Reading the mutations of a nanobody against a pectinesterase inhibitor domain

The target, a pectinesterase inhibitor domain-containing protein from Lamiales: MAPNKFNYFYLTTLLLLLLVGQAQIPRAEARFAGVNPFCRTANYRRICTRMVNGASTQSDASVNAMRSALGLARRVRALVPLLRPAVVGLSPATQESILATCAEDFDGIADDLAVSIEALAANDIGTARSHLSGALRSDCKDAMKEFGADFPLNKFARHLSLQVDNCLAVLMQN

The starting nanobody: QVQLQESGGGLVQAGGSLRLSCAASGSISDSDVVGWYRQAPGKQREFVAISLGNLANYAGSVKGRFTISRDNAKNTVYLQMNSLEPEDTAVYYCNVFKDGELYWGQGTQVTVSA

Predicted starting complex, target first:
Amino acid sequence: MAPNKFNYFYLTTLLLLLLVGQAQIPRAEARFAGVNPFCRTANYRRICTRMVNGASTQSDASVNAMRSALGLARRVRALVPLLRPAVVGLSPATQESILATCAEDFDGIADDLAVSIEALAANDIGTARSHLSGALRSDCKDAMKEFGADFPLNKFARHLSLQVDNCLAVLMQN
Amino acid sequence: QVQLQESGGGLVQAGGSLRLSCAASGSISDSDVVGWYRQAPGKQREFVAISLGNLANYAGSVKGRFTISRDNAKNTVYLQMNSLEPEDTAVYYCNVFKDGELYWGQGTQVTVSA
């Protein structure tokens, strides 16, 4: 009871091709182990993978990433009053100018992210990309640095910038 | 509404260490921002440390000597202060930002003698 010579050869050849293909797939995936497929071109891949929160489509990944950045932007904006003790050594007019610049910076980032989410929902990728690029602002950091002030929110603002950069990578992923 | 109470302040010699605690009346989670500010006699309040999740930032004058931490299970924020200097003498205030609201403690005195 031997299998047909033609069928046996075909089955063994097919099994060998599947085994070779599977072996190569694990090697390719090892370069991106733990990285969501929509984060492969991101500059900050581990952060990006957390931002997209397990999304399986590019649209869901983009929305999830933008919502992550928007949530952080709103929290950092609410912390702007904590900057006043860092600038009290400057003139009252300069203090108010810095605080206003910082409030406007993070408000602008949050507004751009919110518009990007709405644009994506309307399938307007160009508007979404344009507003994400606008959200790469650092006006608050630059104002604090210009006047030599310690920036209490520096690591949060830096992390927000990283998240916005990741949003662009996810949105533009082919 | 969150009420904050600092403790662990006191008198210490230069080069010494203190650990400040800040007990919160409500729950604290990793999404809440916690921080420490200080006010020296005759000076305005200044930034010391702030934390959100695993991110922390410090004033240049305390970086490397002070460490902010928290225990969310105990609703407590800490400030470990090492290599204390007389210029660290101040009232230390903790703060928490939770659910869109910023809460401050009443402060604890730290005095570093030469």
């Amino acid at each position: 009871m031997a299998p047909n010579k033609f069928n046996y050869f075909y089955l063994t050849t097919l099994l060998l091709l599947l085994l070779v293909g599977q072996a190569q797939i694990p090697r390719a995936e090892a370069r991106f182990a733990g990285v969501n497929p929509f984060c492969r071109t991101a500059n900050y891949r581990r952060i990006c993978t957390r931002m997209v929160n397990g999304a399986s489509t590019q649209s869901d990944a983009s929305v999830n990433a933008m919502r992550s950045a928007l949530g952080l932007a709103r929290r950092v904006r609410a912390l702007v009053p904590l900057l006043r003790p860092a600038v009290v050594g400057l003139s009252p007019a300069t203090q108010e100018s810095i605080l206003a610049t910082c409030a406007e910076d993070f408000d602008g980032i949050a507004d751009d992210l919110a518009v990007s989410i709405e644009a994506l929902a309307a399938n307007d990728i160009g508007t979404a990309r344009s507003h994400l690029s606008g959200a790469l602002r650092s006006d608050c950091k630059d104002a604090m640095k210009e006047f030599g002030a310690d920036f209490p929110l520096n690591k949060f603002a830096r992390h927000l910038s990283l998240q916005v950069d990741n949003c662009l990578a996810v949105l533009m992923q082919n | 509404q969150v009420q904050l109470q600092e403790s662990g302040g006191g008198l210490v010699q230069a080069g010494g260490s203190l650990r400040l605690s800040c007990a919160a009346s409500g729950s604290i989670s990793d999404s809440d921002v916690v921080g420490w500010y200080r006010q020296a006699p005759g000076k305005q309040r200044e930034f010391v440390a702030i934390s959100l999740g695993n991110l922390a930032n410090y004033a240049g004058s305390v970086k490397g000597r002070f460490t902010i931490s928290r225990d969310n299970a105990k609703n407590t924020v800490y400030l470990q202060m090492n290599s204390l200097e007389p210029e660290d003498t101040a009232v230390y205030y903790c703060n928490v930002f939770k659910d869109g609201e910023l809460y401050w403690g009443q402060g604890t005195q730290v005095t570093v003698s030469a």

The site spans two stretches of the target, roughly Leu72 to Gly89 and Asp150 to His159, each part helix and part loop. Numbering is sequential along each chain, with no antibody scheme. All structures and binding effects here come from modelling, and none is measured. Every mutation is in the binder, and each variant is compared with the baseline, the best design so far.

Is this binder improved by A56Y, where Ala56 in CDR2 only grazes the target's Lys155? It appears not; predicted binding hardly changes, and the baseline stays. Tyr56 merely brushes Lys155 and Phe156, so the ring probably finds little to rest against.

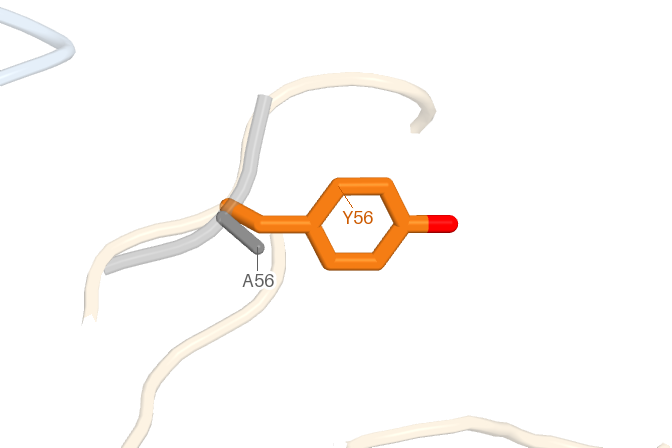
A56Y, with the old side chain gray and the new one orange; target residues, blue in these close-ups, are too distant to be drawn. Throughout, dashed lines are the polar contacts of just the one model drawn; the description keeps to bonds found in a majority of the models.

In L52F/L55I/F97L, two CDR2 leucines on the target's Phe156 change, of which Leu55 also meets His159, along with CDR3's Phe97, which lies against Ala78 and Leu79. Is binding preserved, improved, or reduced? Reduced, by prediction, so the baseline stays. The model cannot place this variant reliably, leaving no contacts to explain the loss.

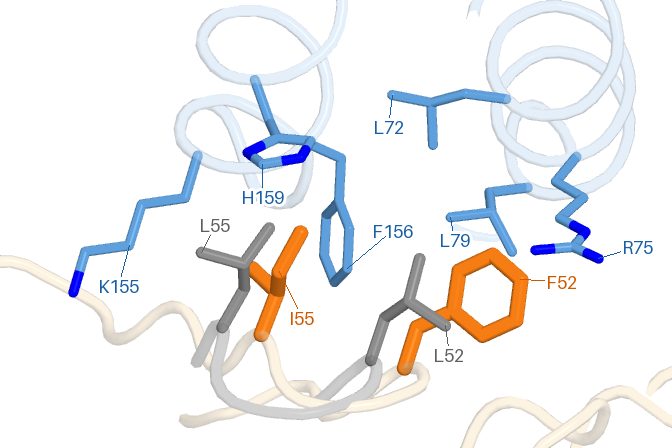
L55I and L52F near target residues including Arg75, Phe156 and His159.

V33A trims a CDR1 valine that rests on the target's Leu79. What is its predicted effect on binding? Positive, and this becomes the baseline. Ala33 still reaches Leu79, while the binder's Ser31 loses its backbone hydrogen bond to Arg75. The contacts show no obvious gain, but a smaller side chain may let the surfaces settle together more easily.

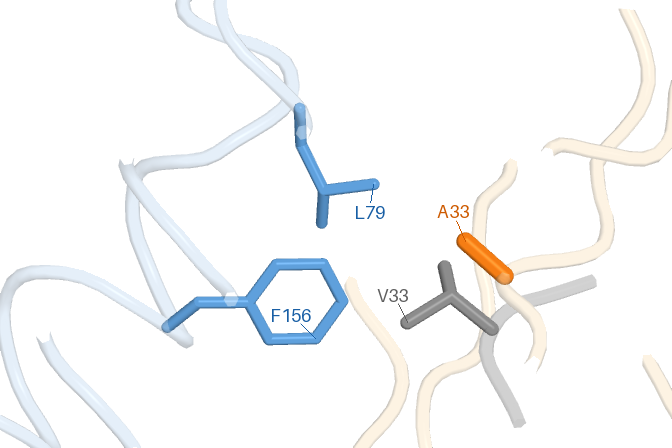
V33A beside the target's Leu79 and Phe156.

S51E/L55A/N57Q alters CDR2, where Ser51 skims the target's Phe156, Leu55 covers Phe156 and His159, and Asn57 touches Lys155 and hydrogen-bonds to the backbone of Phe151 and Pro152. Does binding get worse or better? Worse, the model suggests, and the variant is dropped. Glu51 still only skims Phe156, and Ala55 loses His159. Gln57 lies along Pro152, Asn154 and Lys155, and it and Ala56 now bond to Lys155. Less hydrophobic cover or the loss of the original hydrogen bonds could be responsible.

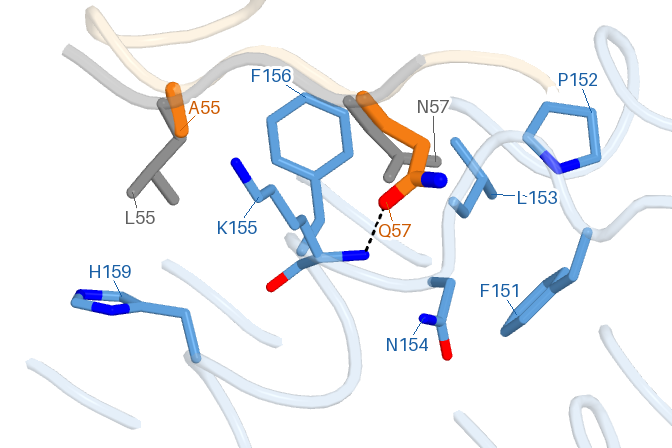
N57Q and L55A along the target's Phe151 to Phe156 and His159.

For S31T/L52M/F97Y, Ser31 now only grazes the target's Arg75, Leu52 meets Arg75 and Phe156, and Phe97 meets Ala78 and Leu79. Which label fits: beneficial, detrimental, or neutral? Beneficial, as computed, and all three mutations enter the baseline. Thr31 makes fuller contact with Arg75, while Met52 and Tyr97 keep their predecessors' partners. Threonine's extra methyl or methionine's flexibility may help, but neither is tested alone.

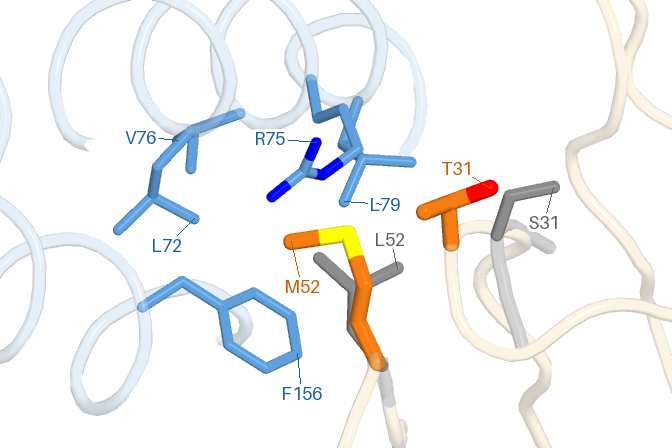
L52M and S31T near the target's Arg75, Leu79 and Phe156.

Should A33V/M52L/L55I go into an affinity-maturation round? It replaces Ala33 on the target's Leu79, Met52 on Arg75 and Phe156, and Leu55 on Phe156 and His159. No; it is predicted to undermine binding severely. Val33 adds Leu82, Leu52 keeps the same partners, and Ile55 trades His159 for Lys155. The binder's Tyr97 also slides from Ala78 toward Leu82. Undoing V33A plausibly contributes, since that mutation was favorable alone.

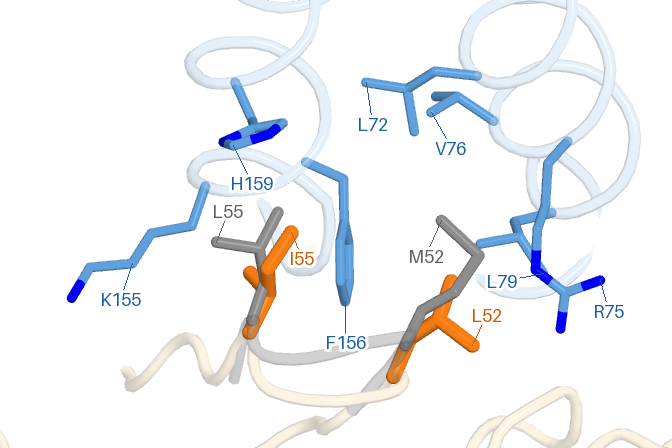
M52L and L55I near the target's Arg75, Lys155, Phe156 and His159.

Is the binder improved by M52S/L55I/Y97F? Here Met52 touches the target's Arg75 and Phe156, Leu55 touches Phe156 and His159, and Tyr97 touches Ala78 and Leu79. It appears so in the model, making this the baseline. Ser52 keeps only Phe156, Ile55 spans Lys155, Phe156 and His159, and Phe97 covers Leu79, Pro81 and Leu82. The binder's Ile50 gains Leu82, and its Leu102 and Trp104 gain Pro85. This hydrophobic packing may outweigh what is lost, including Tyr37's hydrogen bond to the target's Leu82 backbone.

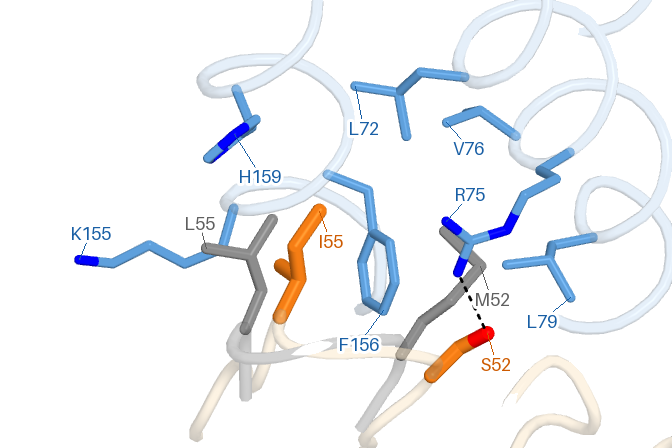
L55I and M52S near the target's Arg75, Lys155, Phe156 and His159.

I55V/A59L/F97Y changes Ile55 on the target's Lys155, Phe156 and His159, Phe97 on Leu79, Pro81 and Leu82, and CDR2's Ala59, which has no steady partner. Is binding preserved, improved, or reduced? Greatly reduced, by prediction, so the baseline holds. Val55 keeps the same partners, Leu59 reaches Asp150, and Tyr97 hydrogen-bonds to the Ala78 backbone but leaves Pro81. Thinner packing or a leucine against an acid may be costly. Tyr97 appeared in an earlier gain, so it is not simply disfavored.

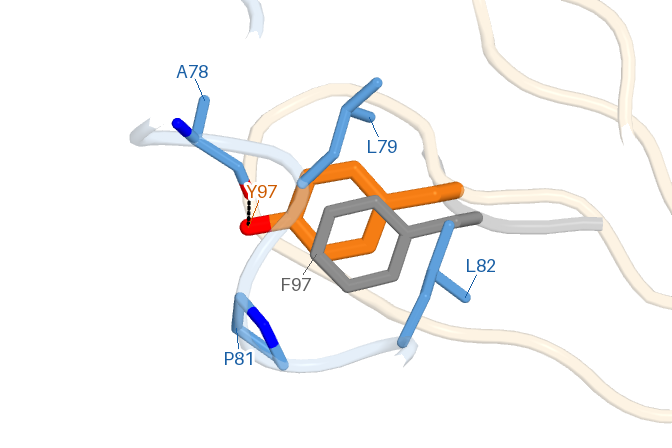
F97Y beside the target's Ala78, Leu79, Pro81 and Leu82.

In S52T/A56Y/L102P, Ser52 starts on the target's Phe156, Ala56 at the fringe of Lys155, and CDR3's Leu102 on Leu82 and Pro85. What is the predicted effect on binding? Strongly negative, and the variant is set aside. Thr52 keeps Phe156 and Tyr56 stays peripheral, but Pro102 loses Pro85 and scarcely reaches Leu82. A56Y was neutral earlier, so suspicion falls on the others, particularly proline, which also constrains the backbone.

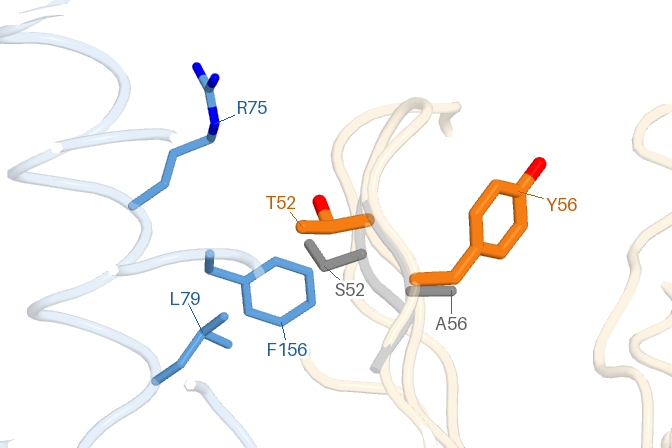
S52T and A56Y, with the target's Arg75, Leu79 and Phe156.

Does binding get worse or better with A33T/I50T/S52G? Ala33 lightly touches the target's Leu79 and Leu82, Ile50 in CDR2 sits on Leu82 and Pro152, and Ser52 meets Phe156. Much worse, the model suggests, and the baseline is unchanged. No dependable pose emerges. A polar threonine at 50 may suit its hydrophobic neighbors poorly, though the three effects cannot be separated.

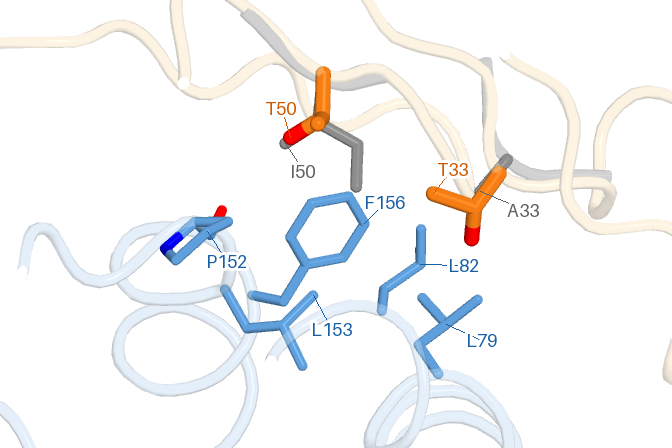
I50T and A33T laid onto the baseline's pose, near the target's Leu79, Leu82, Pro152 and Phe156.

I50L/S51V/E101T replaces Ile50 on the target's Leu82 and Pro152, Ser51 at the edge of Phe156, and CDR3's Glu101, which makes no lasting contact. Is it beneficial, detrimental, or neutral? Beneficial, as computed, and it becomes the baseline. Leu50 adds Phe156 to its partners, while Val51 and Thr101 gain none. The binder's Tyr37 bonds to the target's Ala86 backbone, though its Glu46 nears the like-charged Asp150. Leucine's shape may bridge the two target stretches better, but the credit belongs to the set.

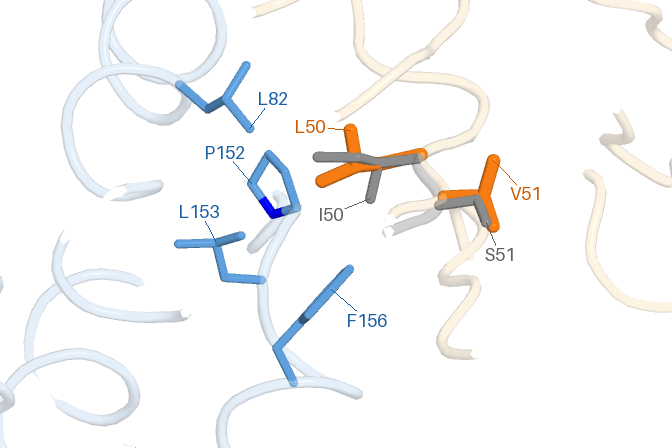
I50L and S51V near the target's Leu82, Pro152 and Phe156.

Should S52V/I55L/F97M go forward for maturation? Ser52 contacts the target's Phe156, Ile55 contacts Lys155, Phe156 and His159, and Phe97 contacts Leu79, Pro81 and Leu82. No; predicted binding falls sharply. Val52 and Met97 keep those partners, Leu55 loses Lys155, and the binder's Tyr37 bonds to Leu82 instead of Ala86. These modest shifts hardly explain the drop, although methionine may match the helix less well than a flat ring.

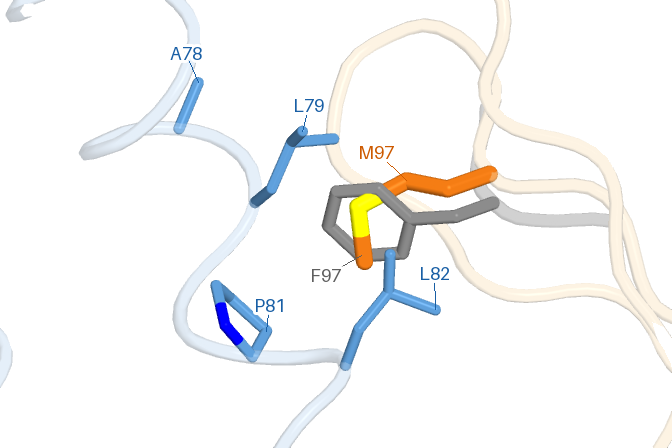
F97M beside the target's Ala78, Leu79, Pro81 and Leu82.

Is the binder improved by L50Q, where Leu50 joins the target's Leu82, Pro152 and Phe156? It appears not; predicted binding worsens greatly, and Leu50 stays. The nanobody takes a different pose, with Gln50 just brushing the target's Asn36 and Pro37. This single mutation suggests that the original pose depends on a hydrophobic residue here, since a buried amide would struggle to find hydrogen-bond partners.

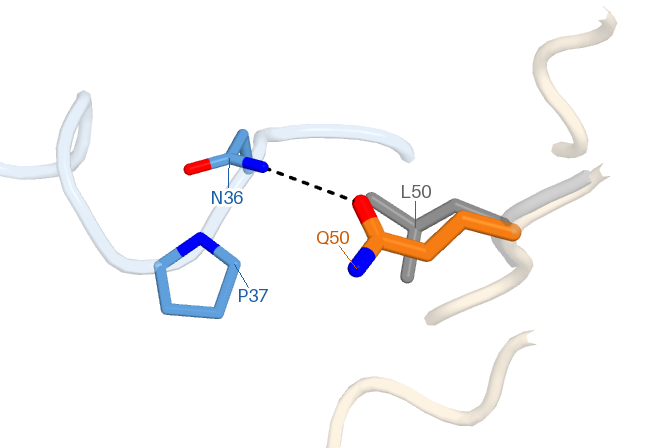
L50Q with the old binder laid onto the new pose, near the target's Asn36 and Pro37.

Is binding preserved, improved, or reduced by L50I/S52Y/F97L? Leu50 lies on the target's Leu82, Pro152 and Phe156, Ser52 on Phe156, and Phe97 on Leu79, Pro81 and Leu82. Heavily reduced, by prediction, so the baseline stands. Tyr52 extends to Arg75 and Leu79, but Ile50 loses Pro152 and Leu97 loses Pro81. The added ring apparently does not compensate for weaker packing elsewhere, and may itself disturb the fit.

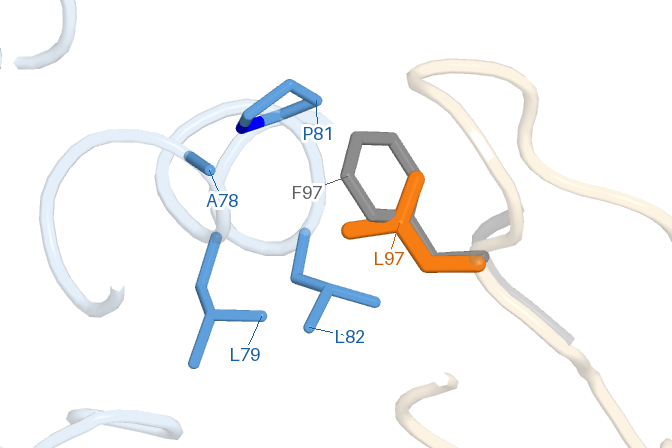
F97L beside the target's Ala78, Leu79, Pro81 and Leu82.

N57R/F97L/L102W replaces Asn57, which bonds to the target's Phe151 and Pro152 backbone beside Lys155, Phe97 on Leu79, Pro81 and Leu82, and Leu102 on Pro85. What is its predicted effect on binding? Strongly negative, and it is not kept. The pose is too uncertain to read contacts from. Arginine might lose asparagine's hydrogen bonds and repel Lys155, and every variant carrying Leu97 fares worse.

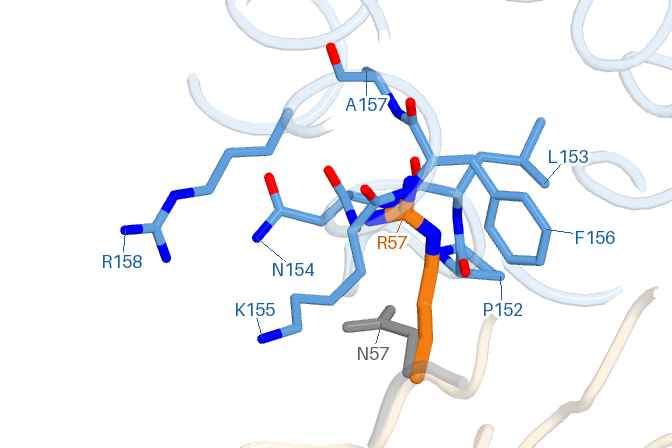
N57R laid onto the baseline's pose, along the target's Pro152 to Arg158.

The best design overall carries S31T/V33A/I50L/S51V/L52S/L55I/E101T. It has a confidently modelled interface and is predicted to bind far better than the start.

Its sequence: QVQLQESGGGLVQAGGSLRLSCAASGSISDTDAVGWYRQAPGKQREFVALVSGNIANYAGSVKGRFTISRDNAKNTVYLQMNSLEPEDTAVYYCNVFKDGTLYWGQGTQVTVSA

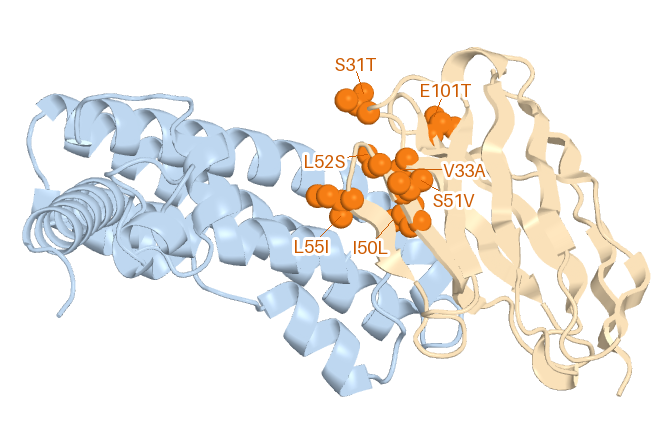
The whole final complex, with the target pale blue, the binder pale orange and the side chains that differ from the start as orange spheres.

Against this target, the predictions favor hydrophobic packing across both stretches. The clearest need is a nonpolar side chain at binder position 50, with leucine bridging the target's Leu82, Pro152 and Phe156. Alanine is favored over valine at 33. Evidence from combined mutations supports an aromatic ring at 97 against Leu79, Pro81 and Leu82, isoleucine at 55 over Lys155, Phe156 and His159, and asparagine at 57 to bond to the loop backbone. Serine serves at 52, though methionine also appears in a gain, so size alone is no guide. The binder's Tyr37, Leu102 and Trp104 cover the target's Pro85, and its Phe47 rests on Asp150 and Pro152.

The predictions argue most directly against a polar residue at 50. Less certainly, they discourage leucine or methionine at 97, aromatic rings at 52, longer side chains at 57, and proline at 102.